Designing a minibinder against a DUF4240 domain-containing protein

Our target is a DUF4240 domain-containing protein from Eisenbacteria bacterium.

Target sequence: MSPADEKFWDAVDRIRAAEPRYRRECYGFVMAALGWTVQALPAERLADPAHRHLTGGELLQGVVALARREFGLMAPTVFREWGLVQGSDLGAVVFQLVAAGQLSARPEDRPEDFEGGPGLLAALSEGLDLGVPRRPKPRPSGDPDPPGTEA

Starting binder sequence: SIKDKIKKLIKKRLKTRKKKPKPKKKPKYNFNKKFKLLVKALQNDDDDDDEDLELLKEVIDFVVDRFYAVLFPDLSEDKAVEIILDFFDELANQ

Predicted complex (target, then binder):
């Protein structure tokens, strides 16, 4: 393990000692997703350091994409066990890492940038239809209102 | 019952994985396709079919291995069984 890796995991352990809401493993995954998403940016953004900073939405999309790639249909279960249920949980992890000196934030970045969208588990579950015949379900014709659908 | 068979297979794989995890080359495993085949086989009520039992074991082993790659060692055996059964229930209800 490199000295930089030791510093990172020491910081995560201090974060979790103060607030043990998120599993240790999810911090490493978020950092991997950040790097993976940055490397997938168009060449013109990569060439300009001022434009390589991900928005909260871009990071969230990258986290979902990498989770689907690595965990497939298991991704929602893994994230639930990690504590990453809502976009605000991702924001909390990101800003915990910023406060611990492990990520940089722009002055305009806010934890609220991760709020207001669909839930993180809902985003991971989108399009997870296996084509398996479904049992009849007692539900109204397509009118479920998840909490927070309205602003 | 099929639920009891699933529990037994999960527990068996958990014990063998803890003793000697196998480093595998990572061929692509199409879980979605394998799970669809398993559900279709189970709907045909072929509990005595050795091929269906081998498919069940294959799917269980894959799921156990993948969940423990990301959640082990912080899970007890009982919690791991609970999570994996809930995962299959969620898939069956989607």
């Amino acid at each position: 393990m490199s000295p930089a890796d030791e510093k990172f995991w020491d910081a995560v352990d201090r974060i979790r000692a103060a607030e043990p809401r998120y599993r240790r493993e999810c911090y490493g995954f978020v950092m991997a997703a950040l790097g993976w998403t940055v490397q997938a940016l168009p060449a013109e953004r990569l060439a300009d350091p001022a434009h390589r900073h991900l928005t909260g939405g871009e990071l969230l999309q990258g986290v979902v994409a990498l989770a689907r790639r690595e965990f497939g249909l298991m991704a929602p279960t893994v994230f639930r066990e990690w504590g990453l249920v809502q976009g605000s949980d991702l924001g909390a992890v990101v800003f915990q890492l910023v406060a611990a000196g492990q990520l940089s934030a722009r002055p305009e970045d806010r934890p609220e940038d991760f709020e207001g969208g669909p839930g993180l588990l809902a985003a991971l579950s989108e399009g997870l239809d296996l084509g398996v015949p479904r049992r009849p379900k007692p539900r109204p014709s397509g009118d479920p209102d998840p909490p927070g659908t309205e602003a | 019952s099929i639920k009891d068979k699933i529990k037994k297979l999960i527990k068996k794989r958990l014990k063998t994985r803890k003793k000697k995890p196998k480093p595998k080359k990572k061929p692509k495993y199409n879980f979605n396709k394998k799970f669809k085949l398993l559900v279709k086989a189970l709907q045909n009520d072929d509990d005595d079919d050795d091929e269906d039992l081998e498919l069940l074991k294959e799917v269980i082993d894959f799921v156990v291995d993948r969940f423990y790659a990301v959640l082990f060692p912080d899970l007890s055996e009982d919690k791991a069984v609970e999570i994996i059964l809930d995962f299959f229930d969620e898939l069956a209800n989607q």

Every structure and outcome here comes from a computer prediction, and none has been measured.

We begin with F35L/F67M/V70P in the binder, a variant predicted to bind the target far more avidly than the starting design. The binder's Val70 lies in a loop against target Phe71 and Val78. Proline keeps the Phe71 contact and reaches target Trp82, with both packing and a backbone hydrogen bond. Binder Leu35 still meets target Leu130, while binder Met67 keeps target Met74 and Thr77 but gives up Val78, which the binder's Leu71 now touches. Proline may hold the loop in a suitable shape, though we cannot divide the credit. All three edits go forward into our baseline, the best design so far.

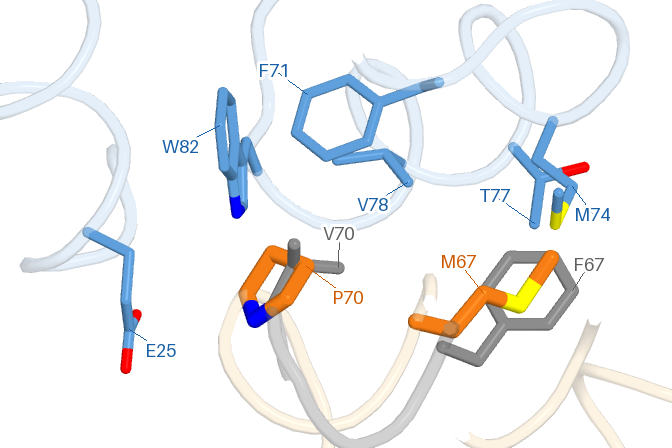
Binder edits V70P and F67M near target Phe71, Met74, Thr77, Val78 and Trp82, with old side chains in gray, new ones in orange and target residues in blue. The close-ups each come from a single predicted structure, whose polar contacts are dashed; the text goes by what most predictions agree on, which may be fewer bonds.

Next comes L75E/N93E, and the predicted verdict on binding is that it worsens. Binder Leu75 only grazes target Arg23, whereas glutamate forms a salt bridge with it. At binder position 93, glutamate loses the asparagine's contact with target Lys137. The binder also shifts on the target, so the new charge pair apparently fails to make up for what is disturbed. We keep the baseline.

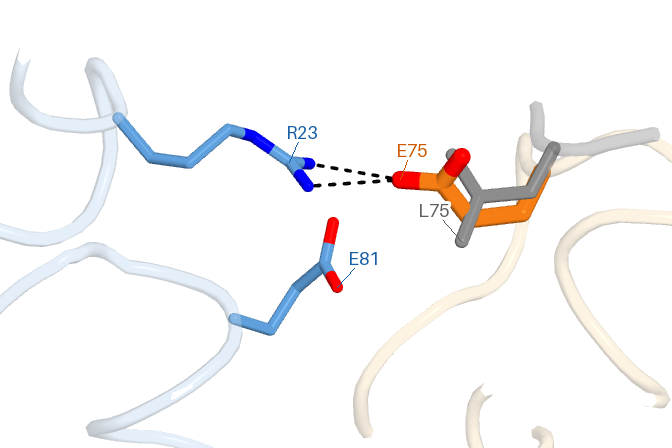
Binder edit L75E beside target Arg23 and Glu81, with the old binder laid onto the new pose.

Under K36I/F87I, binding is expected to be far worse. In the baseline, binder Lys36 lies against target Leu130 and Val132 and hydrogen bonds to the Leu130 backbone, while binder Phe87 covers target Leu73 and Met74. The variant cannot be placed reliably, so we have no new contacts to read. Isoleucine offers neither lysine's amino group nor phenylalanine's broad ring, and either loss could matter.

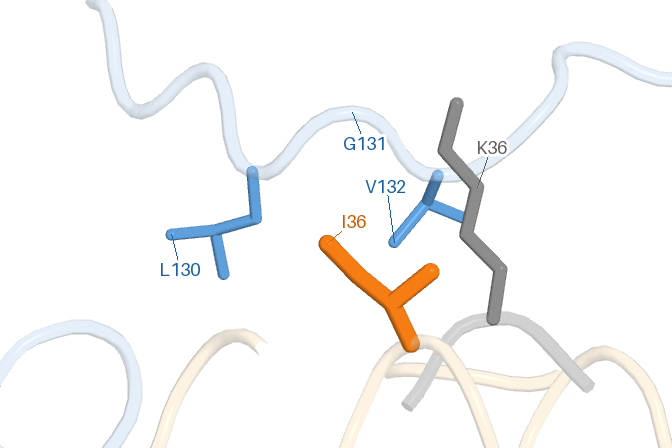
Binder edit K36I with target Leu130, Gly131 and Val132.

K40I/R66K is predicted to favor complex formation. Binder Lys40 has no lasting partner, but isoleucine there rests on target Pro133, a natural match of nonpolar surfaces. Binder Lys66 does what the arginine did, touching target Met74 and hydrogen bonding to the backbone of target Glu70. Meanwhile, the binder's Lys36 moves its hydrogen bond from the backbone of target Leu130 to that of Gly131. The added packing is a plausible cause, although neither edit is tested alone. Both join the baseline.

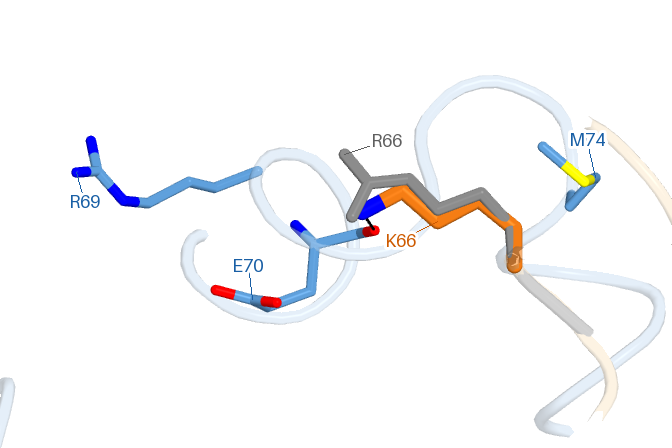
Binder edit R66K with target Arg69, Glu70 and Met74.

The K20N/K36R/F62Y variant is expected to bind about as well as this new baseline. Binder position 20 makes no stable contact either way. Arginine at 36 keeps target Leu130 and the bond to the Gly131 backbone, though it loses Val132, and tyrosine at 62 sits on target Met74 as phenylalanine does. The interface changes little, and we leave these edits behind.

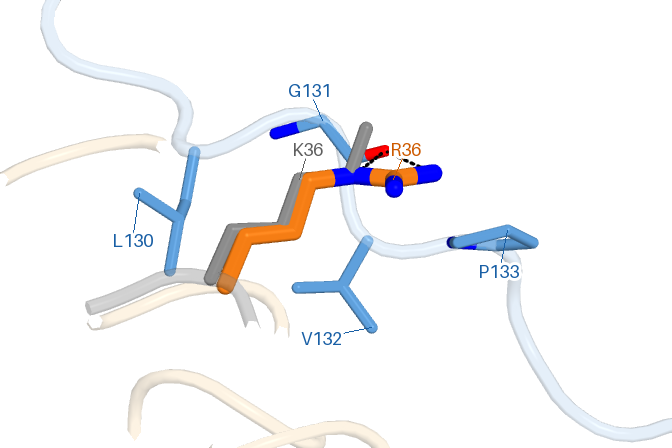
Binder edit K36R beside the target stretch from Leu130 to Pro133.

For F62Y/L71I, the computed verdict is that binding holds steady. Binder Tyr62 again meets target Met74. Binder Ile71, like the leucine, touches target Val78 and Glu81 and makes a backbone hydrogen bond to target Arg23. These close chemical relatives seem interchangeable here, and the baseline stands.

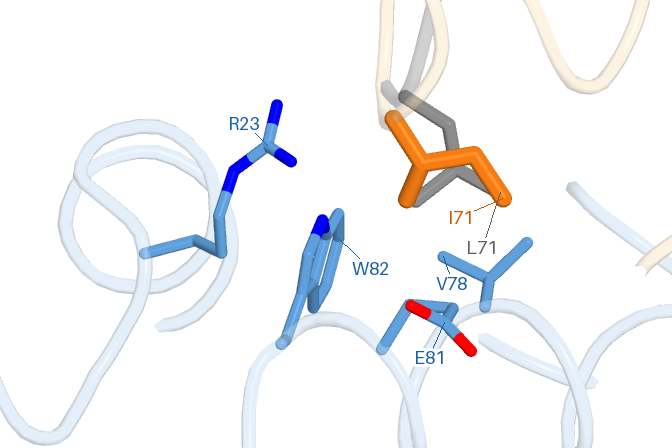
Binder edit L71I among target Arg23, Val78, Glu81 and Trp82.

With M67K/I83S, predicted binding is far worse. The baseline sets binder Met67 against target Met74 and Thr77, and binder Ile83 against target Glu81. No trustworthy arrangement emerges for the variant. We might suspect the charge that lysine brings to a largely nonpolar patch, or the packing surface that serine takes away, but this trial cannot separate them.

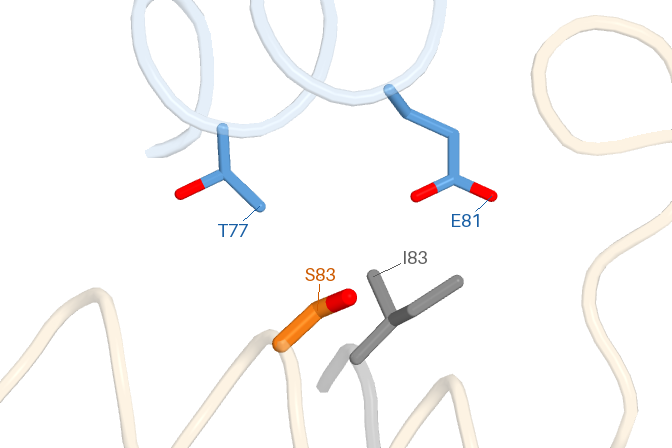
Binder edit I83S with target Thr77 and Glu81.

K36R/Q43R/P73K is predicted to disfavor complex formation. Binder Arg36 loses target Val132, and its hydrogen bond moves from the backbone of target Gly131 to that of Leu130. Binder Arg43, replacing a glutamine that hardly reaches the target, bonds to the backbone of target Pro133 and leans on Arg134. Binder position 73 has no regular partner before or after. The contacts do not clearly explain the decline; perhaps removing proline loosens the binder's loop.

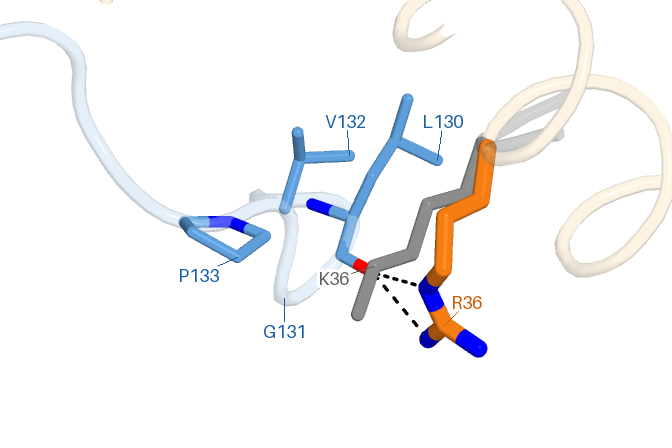
Binder edit K36R with target Leu130, Gly131, Val132 and Pro133.

The V63M/L71R variant is expected to bind far less avidly than the baseline. Methionine at binder position 63 still touches target Met74. Arginine at 71, however, gives up the leucine's contacts with target Arg23, Val78 and Glu81 and merely brushes Glu25. The binder's Lys36 and Lys66 also lose their hydrogen bonds to the target backbone. A long, charged side chain may be a poor substitute for leucine, and extra bulk at 63 may add to the trouble.

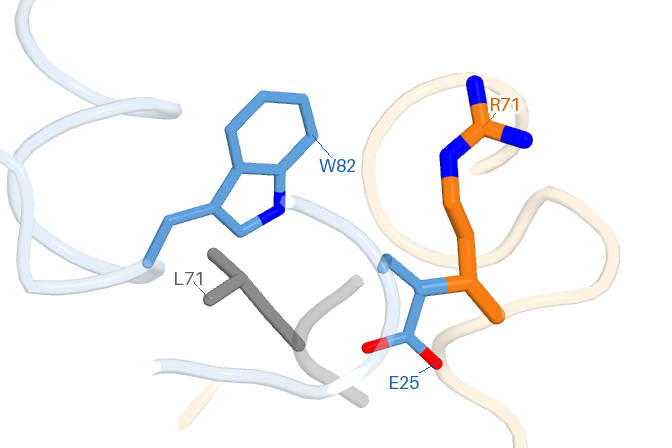
Binder edit L71R near target Glu25 and Trp82, with the old binder laid onto the new pose.

Now take L35I/L75I/F87T, where the modelled verdict is sharply worsened binding. Binder residue 35 moves from target Leu130 to Leu73, and residue 75 still only skims target Arg23. Binder Thr87 keeps target Met74 and Thr77, even hydrogen bonding to the latter, but lacks the phenylalanine's contact with Leu73. The binder's Lys36 and Val39 both let go of target Val132, which suggests a poorer fit along that target loop.

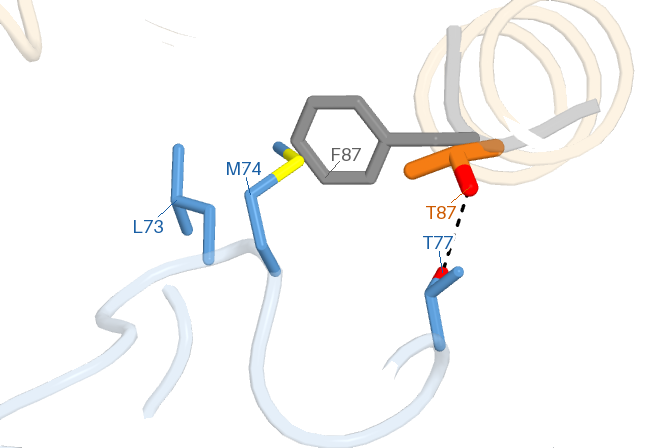
Binder edit F87T with target Leu73, Met74 and Thr77.

Under V63I/L71I, computed binding is worse. Binder Ile63 keeps the valine's contact with target Met74, and binder Ile71 keeps target Val78 and Glu81 but loses the backbone bond to Arg23. The binder settles differently, taking its Leu35 off target Leu130 and its Phe62 off target Met74. Recall that L71I is tolerated alongside F62Y. Suspicion therefore falls on position 63, where even one extra carbon may crowd the fit.

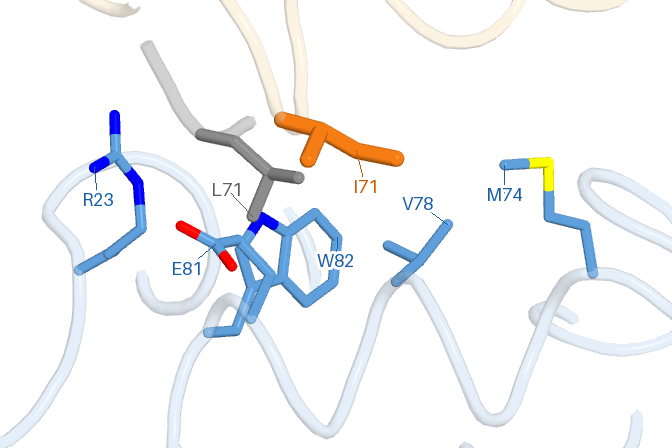
Binder edit L71I with target Arg23, Met74, Val78, Glu81 and Trp82.

K36H/F87L is predicted to strongly disfavor complex formation. Binder His36 touches target Leu130 and bonds to its backbone, but lacks the lysine's contacts with Gly131 and Val132. Binder Leu87 reaches only target Met74, where phenylalanine also spans Leu73 and Thr77. Every replacement of binder Phe87 so far accompanies a large drop, hinting that the ring matters, although other edits always come with it.

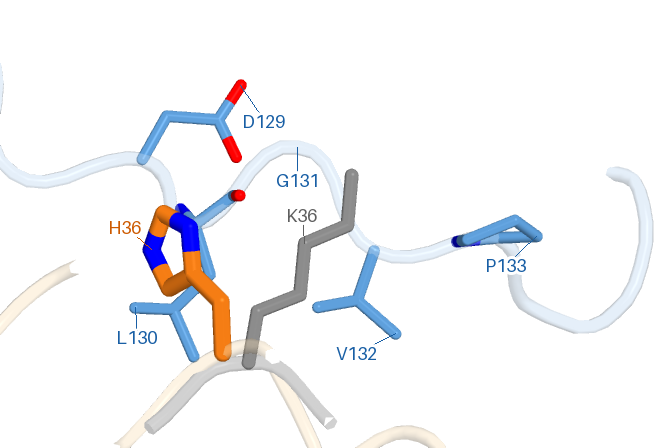
Binder edit K36H beside the target stretch from Asp129 to Pro133.

The Q43R/N44D variant is expected to bind about as well as the baseline. The binder's original Gln43 and Asn44 have little to do with the target. Now Arg43 hydrogen bonds to the backbone of target Pro133, and binder Asp44 forms a salt bridge with target Arg135. But the new arginine also lies against that same positive Arg135, so attraction and repulsion may cancel. Neither edit is kept.

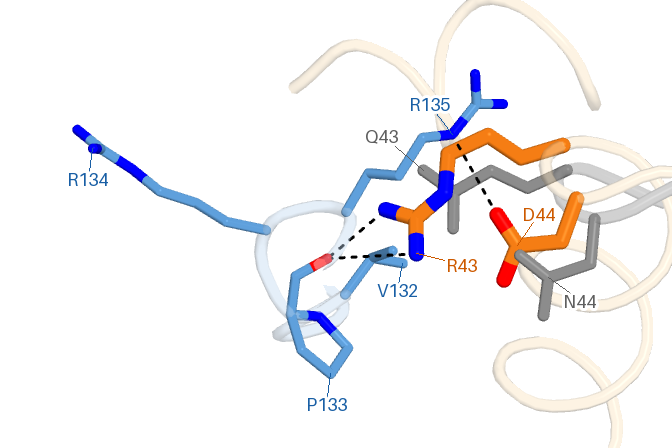
Binder edits Q43R and N44D with target Val132, Pro133, Arg134 and Arg135.

For A69L/L91V, the predicted verdict is much weaker binding. Binder Ala69 scarcely reaches target Glu25, and leucine there finds no stable partner. Shortening binder Leu91 to valine nearly removes its contact with target Leu130. The binder shifts, and its Phe62 and Lys66 both leave target Met74. Lost reach at 91 could be responsible, but so could new bulk in the loop at 69.

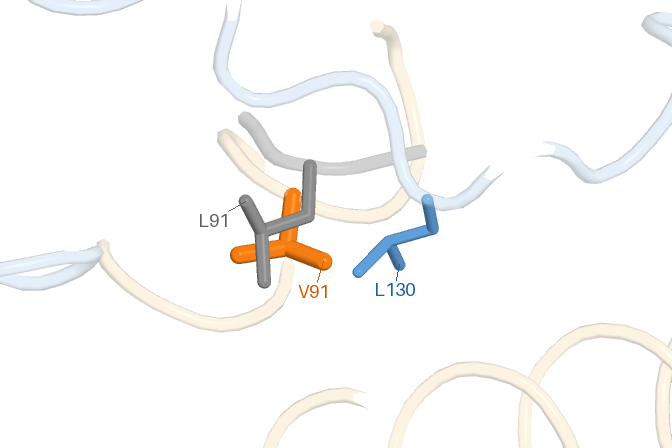
Binder edit L91V beside target Leu130, with the old binder laid onto the new pose.

With L35D/L71V, binding is computed to be far worse. Binder residue 35 again leaves target Leu130 for Leu73, this time setting a charge against a nonpolar side chain. Binder Val71 keeps target Val78 but trades Arg23 and Glu81 for Phe71 and Trp82. As the binder repositions, its Phe62 and Lys66 come off target Met74. One or both leucines probably help to seat it.

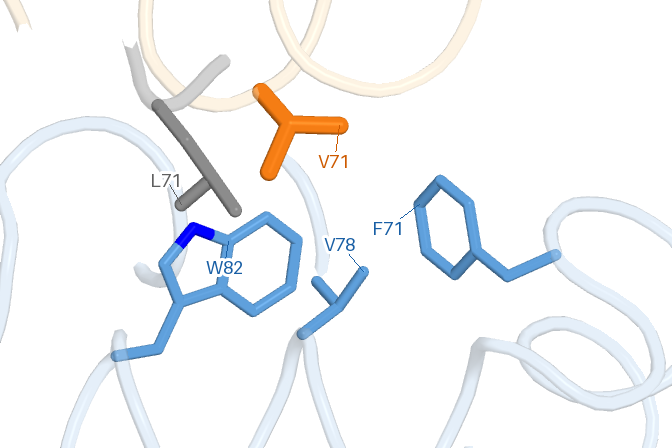
Binder edit L71V with target Phe71, Val78 and Trp82, the old binder laid onto the new pose.

Q43D/I83R is expected to weigh heavily against complex formation. In the baseline, binder Gln43 only brushes target Val132, Pro133 and Arg135, while binder Ile83 rests on target Glu81. You might imagine arginine pairing with that glutamate, but the variant's placement is too uncertain to show any contacts. An opposite charge nearby is no guarantee of a useful salt bridge.

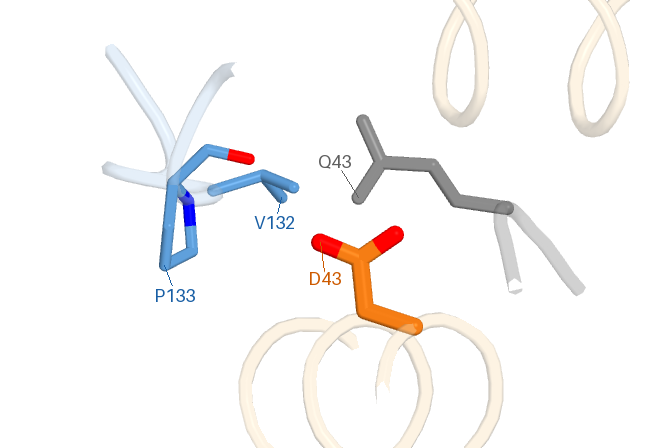
Binder edit Q43D near target Val132 and Pro133, with the variant laid onto the earlier design's pose.

The I83M/L91E variant is predicted to bind far less avidly than the baseline. It alters the binder residues that lie on target Glu81 and Leu130, respectively, and again yields no dependable complex. Glutamate is probably a poor neighbor for the target's leucine, and flexible methionine may not reproduce isoleucine's shape, but the cause remains open.

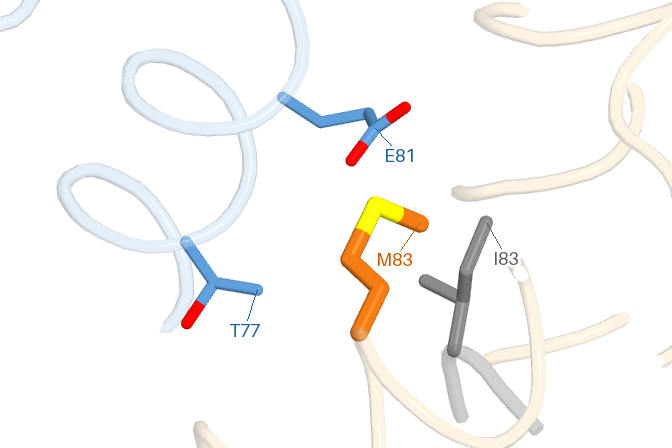
Binder edit I83M with target Thr77 and Glu81.

The best design overall therefore carries F35L/K40I/R66K/F67M/V70P. It is predicted to bind far better than the starting design, and its interface is modelled with confidence.

Final binder sequence: SIKDKIKKLIKKRLKTRKKKPKPKKKPKYNFNKKLKLLVIALQNDDDDDDEDLELLKEVIDFVVDKMYAPLFPDLSEDKAVEIILDFFDELANQ

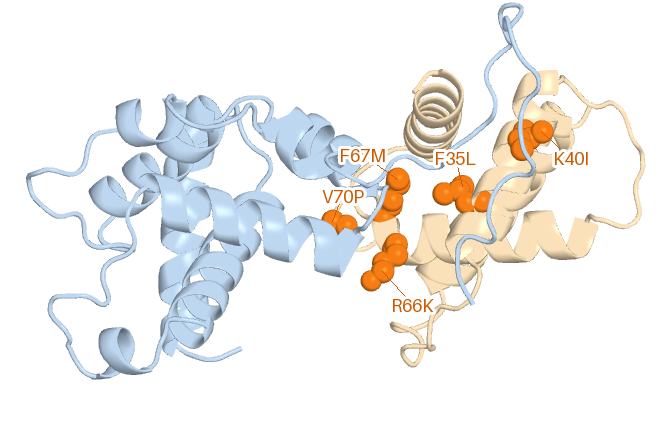
The whole final complex, with the target in pale blue, the binder in pale orange and side chains that differ from the start as orange spheres.

So what does this target want? The predictions favor nonpolar coverage of two regions. Around target Leu73, Met74 and Thr77, that means a binder with an aromatic ring at 62, a small valine at 63, methionine at 67 and phenylalanine at 87. The same region extends to target Phe71, Val78, Glu81 and Trp82, met by proline at binder position 70, leucine or perhaps isoleucine at 71, and isoleucine at 83. The second region, the target loop from Leu130 to Pro133, is covered by binder Leu35, Val39, Ile40 and Leu91. Polar links complete the fit: binder Lys36 and Lys66 hydrogen bond to the target backbone, and binder Glu90 pairs with target Arg80.

Because the edits come in groups, what to avoid is an inference. The predictions go against designs that put charges at binder positions 35, 67, 71, 83 or 91, shrink 87 or 91, or enlarge 63, and they show no net gain from designs that add salt bridges at the rim. They favor closely fitted nonpolar side chains that keep both target regions covered at once.